Biochemist: The target is a DUF4397 domain-containing protein from Halomicroarcula: MTPDRRDVLRGIAATGTASAIAGVASAHDDDDDDDYDDEDALVRVVHASPDAPDVDVYVDGDRVLRDVEYGTISDYLRVEPDEYEVKITAAGDRDAIVFEDDLELEEDEAYTVVATGEFEEDDFEVFVYEDDRSTRRDRARVRVIHASPDAPDVDVTLDEGDTVLVEDLEFGEESDYLTVKPDRYELEVRPASSKNDNPFDAEFDARLRRGRVYTIVATGFFMPDKAAEYEVFDLLAAVDARRDGDDDDH

The starting minibinder is: SLVQNNLKITLSYLESQEVKPGNAKEKKRLIALLKSLVKNGAEDEEIIAAYREAMDFIKYIKKQ

In silico complex, binder last:
Amino acid sequence: MTPDRRDVLRGIAATGTASAIAGVASAHDDDDDDDYDDEDALVRVVHASPDAPDVDVYVDGDRVLRDVEYGTISDYLRVEPDEYEVKITAAGDRDAIVFEDDLELEEDEAYTVVATGEFEEDDFEVFVYEDDRSTRRDRARVRVIHASPDAPDVDVTLDEGDTVLVEDLEFGEESDYLTVKPDRYELEVRPASSKNDNPFDAEFDARLRRGRVYTIVATGFFMPDKAAEYEVFDLLAAVDARRDGDDDDH
Amino acid sequence: SLVQNNLKITLSYLESQEVKPGNAKEKKRLIALLKSLVKNGAEDEEIIAAYREAMDFIKYIKKQ
Repeated sequence: MTPDRRDVLRGIAATGTASAIAGVASAHDDDDDDDYDDEDALVRVVHASPDAPDVDVYVDGDRVLRDVEYGTISDYLRVEPDEYEVKITAAGDRDAIVFEDDLELEEDEAYTVVATGEFEEDDFEVFVYEDDRSTRRDRARVRVIHASPDAPDVDVTLDEGDTVLVEDLEFGEESDYLTVKPDRYELEVRPASSKNDNPFDAEFDARLRRGRVYTIVATGFFMPDKAAEYEVFDLLAAVDARRDGDDDDH
Repeated sequence: SLVQNNLKITLSYLESQEVKPGNAKEKKRLIALLKSLVKNGAEDEEIIAAYREAMDFIKYIKKQ
């Protein structure tokens, strides 16, 4: 299943104000046989560090994303399987490195790289998640990633706590992918292991469509002073995959 | 309010944490602190300080 926005190998930001610069994308360069499409890895970036500056992302010294602001989820980049040096810097200053490490990307795998943590506390963190982009014809699939650096462990619930979708999700963890009926959901976030009382003071409307796979990222600050100064706790939604032809269900 | 709701969330989260006997006294102290702040209508700065203390404690016990 291809991503919902692109089947061409270029990094272009899907939301926000970030500009994507294609630097590691494979190019078609031979006789109509492009094995890169079948054996490549997919990688995307989420800027979920609520007090960090806008960032640039470098892969093997090439800037592949520029001016990525908080809340941005990039398109998937298609790259050859390899080990890459990934460097994240403050936007416009390649020497202001906030993260640098090697990532090994395997063939036929998809990855979501989440930048998170409390930047002003010197706790900028990057987590790498493997994406399961398997679709279902008549169902939606969804996972939740906890990337809110100062929030407690959480449950994600429906119907005023009557249904628990995700239980005991810790910062930096991801849930399993859930298969759910396509519907409009009002998600509720609650402290983990609670008696289903005291939900977070926010409700999140999610339209989950058949044949699509989603990643929901909990981000922003729980603490009121940081939320007022920077970004309040929120859920971001990304589409991991969609089936061909699922747009005709209007 | 957001501050009041987050204080109740923090108290509920702390109460739900299982602790080893060596940490029971500190858990009890922090619960009492948070309950006092709820009862007394504490200033935001006091609530934020207590939240950080409770979350630091929880982070500590989860590392053990």

Structural biologist: Every structure and effect on binding here is computed, not measured.

Biochemist: Is the binder's S16->M variant a stronger binder?

Structural biologist: No, it's predicted to be weaker. In helix 1, the small serine rests against target S193. Methionine may be too bulky there, but the variant has no reliable pose to inspect.

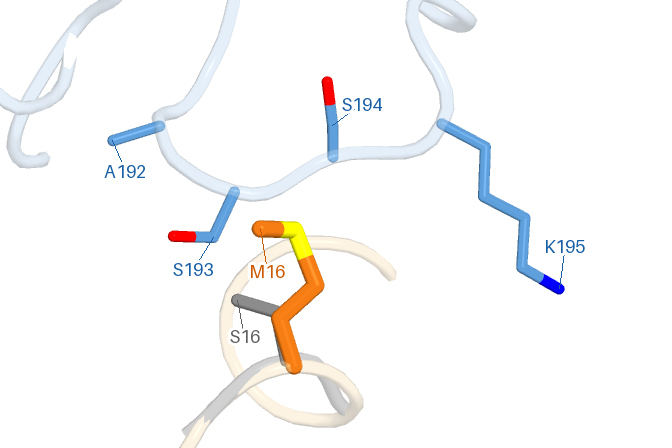
S16->M overlaid on the parent's pose near target S193, with the old side chain gray, the new orange and target residues blue. Here and below, any dashes link polar atoms that lie close in one sampled model; the text follows the consensus of the predictions, so the two can differ.

Biochemist: Describe what I48->H does to predicted affinity.

Structural biologist: It falls. This helix 3 isoleucine lies against target M223 and D225. A polar ring may suit that spot poorly, though the variant's placement is uncertain.

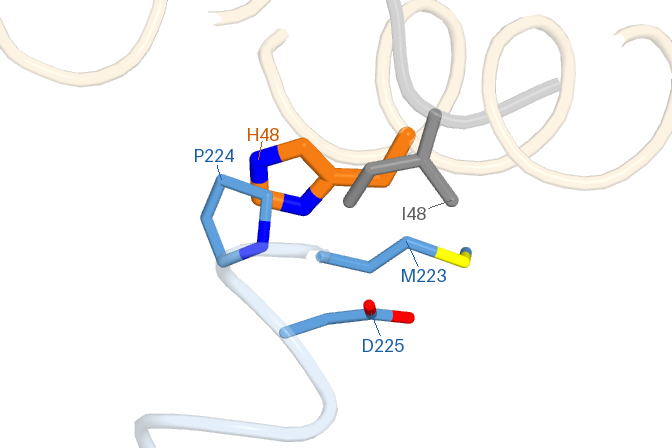
I48->H beside target M223, P224 and D225.

Biochemist: If I9->E were made, would binding suffer?

Structural biologist: Yes, predicted binding would suffer. From helix 1, isoleucine nestles among target P191, N198, F200 and F222. No convincing pose emerges with glutamate, probably because burying a charge in that largely hydrophobic patch is costly.

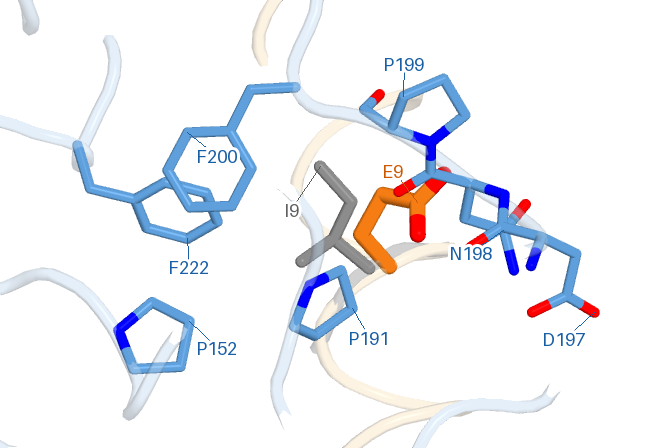
I9->E overlaid on the parent's pose near target P191, F200 and F222.

Biochemist: Categorise K39->E: affinity-enhancing, affinity-reducing or affinity-neutral.

Structural biologist: Affinity-neutral, as modelled. Neither side chain keeps hold of the target from helix 2. Some helix 3 contacts shift, but the starting design remains the parent sequence.

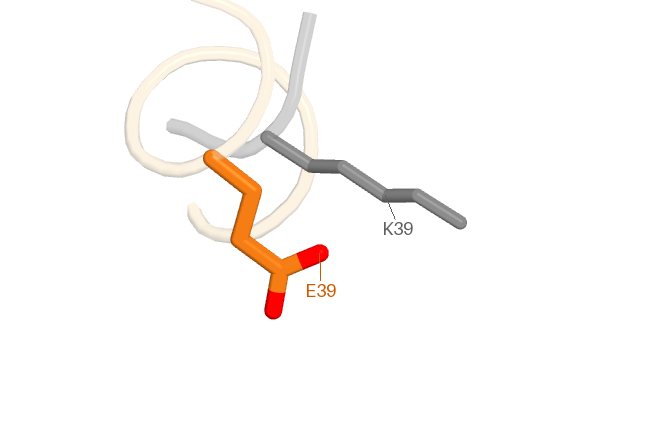
K39->E, with no target residue nearby.

Biochemist: How would you describe the impact of Y51->L on binding?

Structural biologist: Strongly positive, by prediction, so this becomes the parent sequence. In helix 3, tyrosine hydrogen-bonds to the target's D150 backbone and touches its F222 and M223. Leucine gives up that bond and sits against target M223 and P224. Binder I48 shifts from target M223 to P224, and binder M55 reaches target F222. The smaller side chain may let the helix settle better on this nonpolar surface.

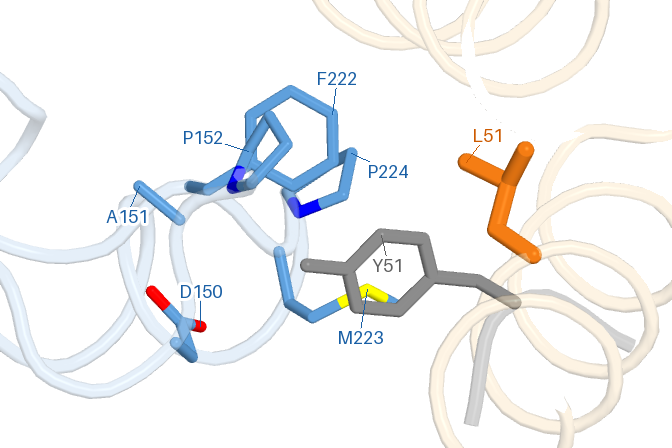
Y51->L beside target D150, F222, M223 and P224.

Biochemist: What's Y13->L likely to do to binding?

Structural biologist: Diminish it, the prediction says. Leucine keeps this helix 1 position against target P152 and P191, but loses tyrosine's contact with target D153, including a backbone hydrogen bond. Binder N5 also loses its bond to target P199. Hydrophobic contact alone seems insufficient here.

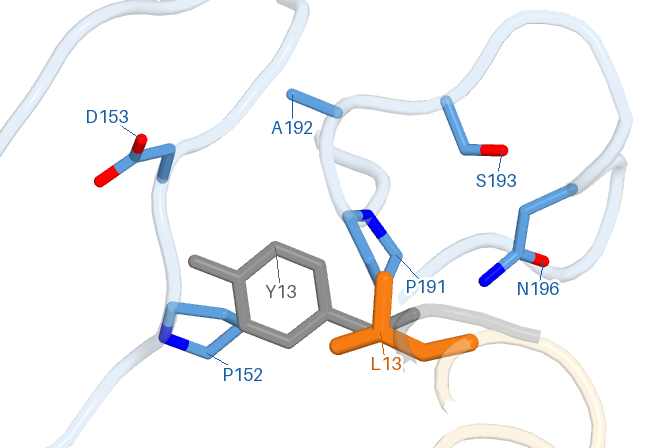
Y13->L beside target P152, D153 and P191.

Biochemist: Is the E15->D variant a stronger binder?

Structural biologist: No, it's expected to bind about as well. The helix 1 glutamate only grazes target K195, so the shorter aspartate, which makes no lasting contact, probably has little to lose.

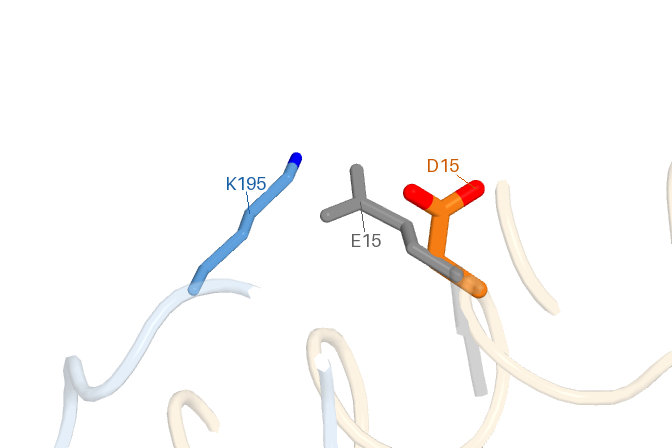
E15->D near target K195.

Biochemist: Describe how predicted affinity responds to N6->H + K8->G + Y13->E.

Structural biologist: It falls sharply. In the parent sequence's helix 1, N6 hydrogen-bonds to the target's F222 backbone, K8 brushes target N198, and Y13 engages target P152, D153 and P191. This design has no dependable pose. Glycine may loosen the helix and glutamate may repel target D153, but no single change can take the blame.

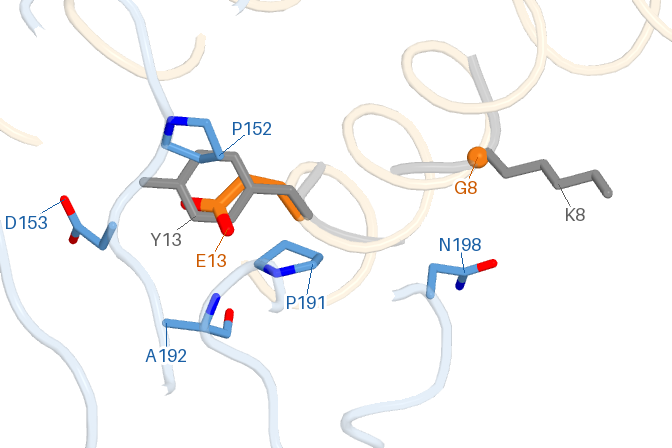
K8->G + Y13->E overlaid on the parent's pose near target P152, D153, P191 and N198.

Biochemist: Would binding suffer with I48->W?

Structural biologist: Yes, predicted binding would suffer badly. Tryptophan touches target P224 and D225 just as isoleucine does, so the contacts don't explain it. Since histidine also fares worse, I suspect rings fit poorly here.

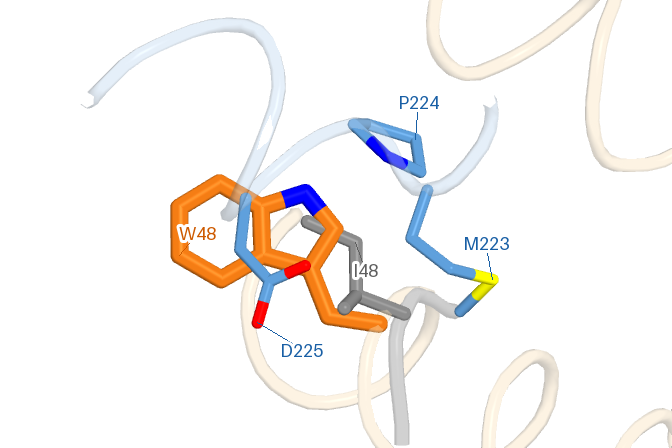
I48->W beside target M223, P224 and D225.

Biochemist: Is N6->R affinity-enhancing, affinity-reducing or affinity-neutral?

Structural biologist: Affinity-enhancing in the prediction, and it joins the parent sequence. Arginine preserves asparagine's contacts with target F222 and P224, including the backbone hydrogen bond to F222. Next door, binder N5 gains contact with target F200 and a hydrogen bond to the target's D201 backbone, so the benefit may be indirect.

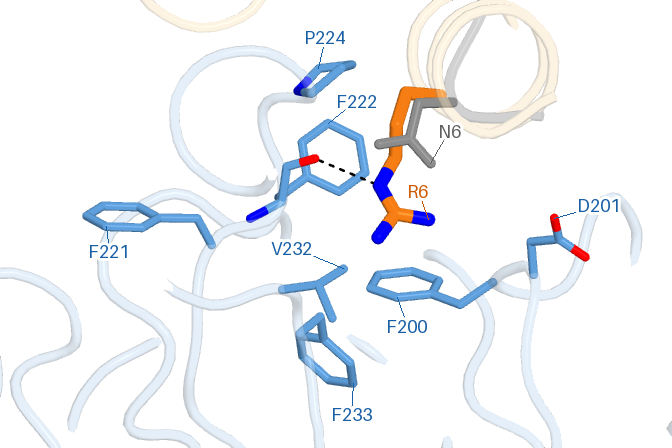
N6->R beside target F200, D201, F222 and P224.

Biochemist: What impact does R52->K have on binding?

Structural biologist: Negligible, as computed. The helix 3 arginine leans on target M223 and forms a salt bridge with target D225. Lysine keeps only the bridge, while binder M55 moves from target F222 to M223 and binder R6 pairs with target D201, perhaps compensating. The parent sequence keeps R52.

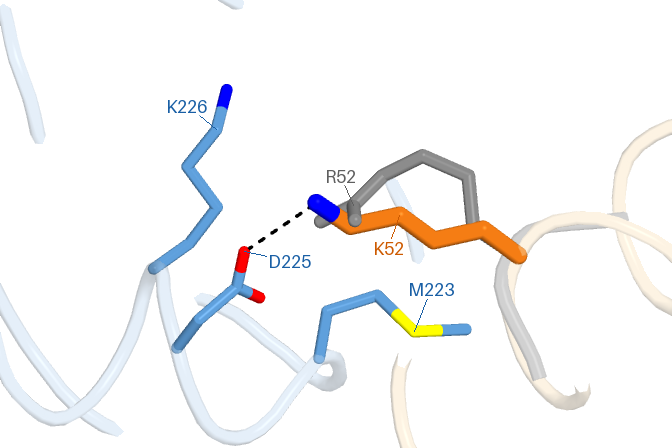
R52->K beside target M223, D225 and K226.

Biochemist: What's I9->E likely to do in this parent sequence?

Structural biologist: It's predicted to diminish binding greatly. Glutamate still touches target P191, but loses the target's N198, F200 and F222 and sits near its negatively charged D201. Binder N5 loses its hydrogen bonds too. Lost packing and charge repulsion probably outweigh a new salt bridge between binder R6 and target D201.

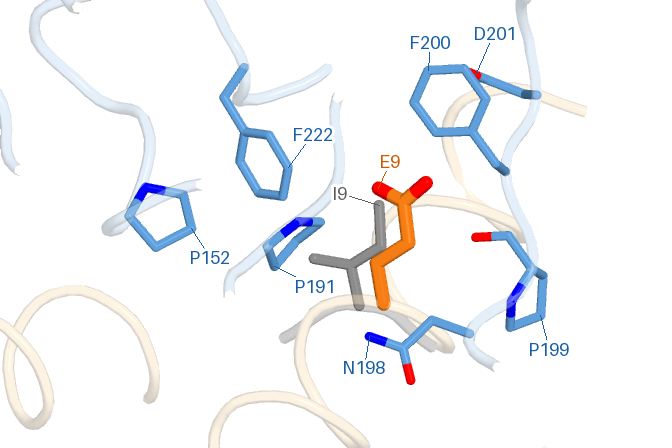
I9->E beside target P191, F200, D201 and F222.

Biochemist: Is the S12->D + E18->P + L51->I design a stronger binder?

Structural biologist: Yes, it's predicted to be stronger, and all three changes enter the parent sequence. In helix 1, serine only skims target S194 and N198, whereas aspartate lies against N198 and hydrogen-bonds to its side chain and backbone. Binder position 18, in a loop, has no stable contact either way. Isoleucine at 51 keeps target M223 but loses P224, and binder R6 gains target F200. The new hydrogen bonds could contribute, but no design separates these changes.

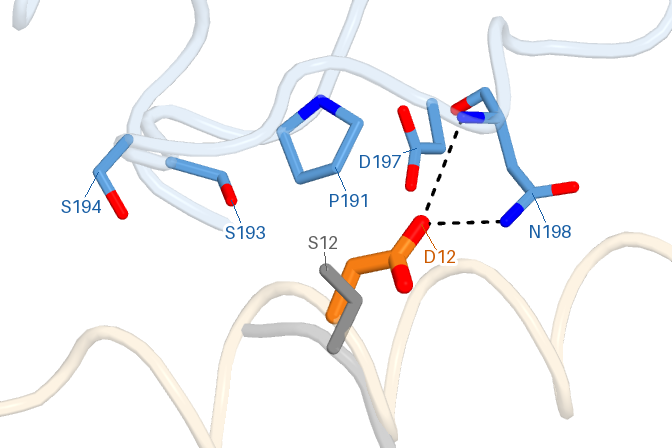
S12->D beside target S194 and N198.

Biochemist: Describe what R52->K now does to predicted affinity.

Structural biologist: It holds steady, and arginine stays. This time lysine loses the salt bridge to target D225 and scarcely reaches target M223, suggesting that the bridge contributes little.

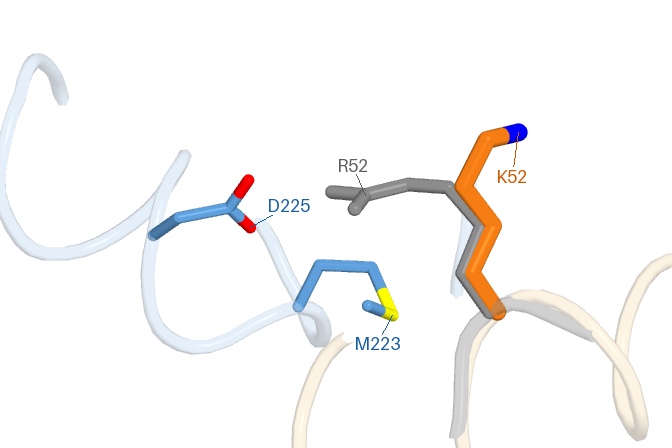
R52->K beside target M223 and D225.

Biochemist: If R6->K were made, would binding suffer?

Structural biologist: Yes, it's expected to. Lysine still meets target F222 and P224, but loses target F200 and the hydrogen bond to the F222 backbone. Asparagine and arginine both make that bond, so it may matter more than positive charge.

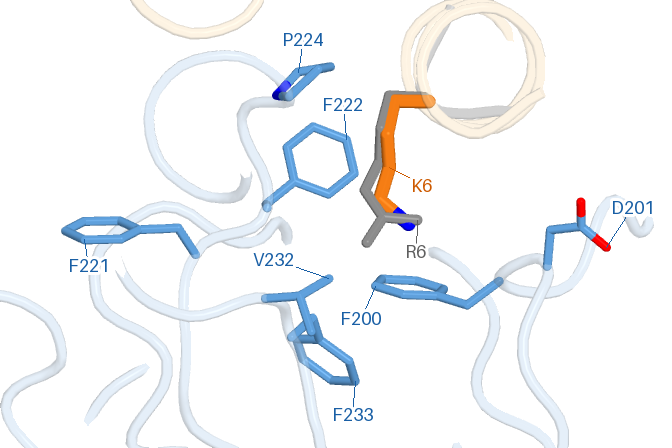
R6->K beside target F200, F222 and P224.

Biochemist: How would you categorise K8->V?

Structural biologist: Affinity-neutral, by prediction, so it isn't kept. Both side chains touch target N198 from helix 1. Binder I9 loses target P199, and binder D12 loses its bond to the target's N198 backbone, at no evident cost.

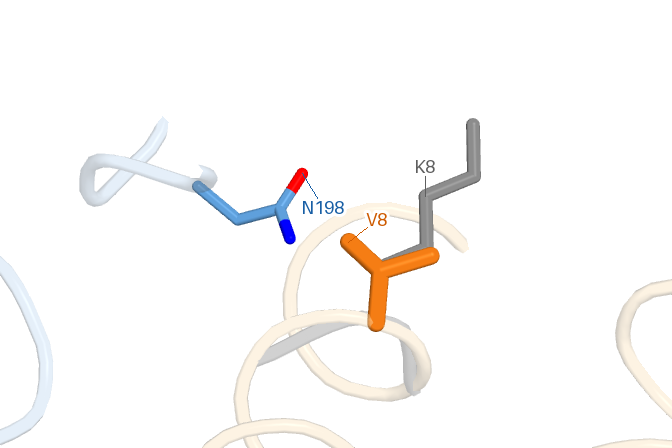
K8->V beside target N198.

Biochemist: How would you describe the impact of A24->E?

Structural biologist: Most likely negligible, going by the prediction. Neither alanine nor glutamate engages the target from this helix 2 position, and the parent sequence stands.

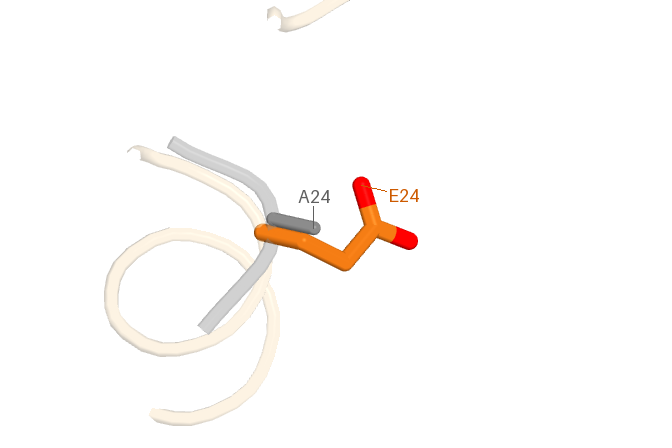
A24->E, with no target residue nearby.

Biochemist: Which design comes out best overall?

Structural biologist: The one carrying N6->R + S12->D + E18->P + Y51->I, with position 51 reached by way of leucine. It is predicted to bind far better than the start, with a confidently modelled interface. Its sequence is: SLVQNRLKITLDYLESQPVKPGNAKEKKRLIALLKSLVKNGAEDEEIIAAIREAMDFIKYIKKQ

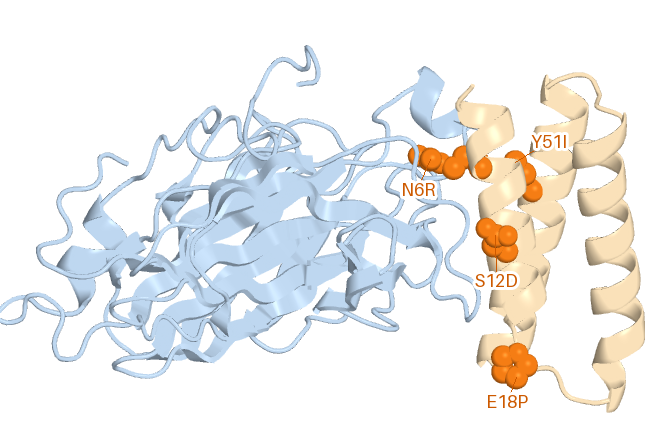
The final complex, with the target pale blue, the binder pale orange and side chains that differ from the start as orange spheres.

Biochemist: So what does this target want from a binder?

Structural biologist: The predictions favor helices 1 and 3 lying against the target's loops, combining nonpolar packing with hydrogen bonds to its backbone. On helix 1, that means hydrophobic I9 against target P191, F200 and F222, and Y13 supplying both a ring for target P152 and P191 and hydrogen bonds to target D153. Binder position 6 does best with arginine, which reaches the target's F222 backbone. Aspartate at binder position 12 appears to suit target N198, though its own contribution is untested.

On helix 3, they favor branched aliphatic side chains facing target M223 to D225: isoleucine at 48, and leucine or isoleucine over tyrosine at 51. The binder tolerates the single changes tried at 8, 15, 24, 39 and 52. The predictions argue against negative charge at 9, leucine at 13, lysine in place of arginine at 6, methionine at 16, and histidine or tryptophan at 48.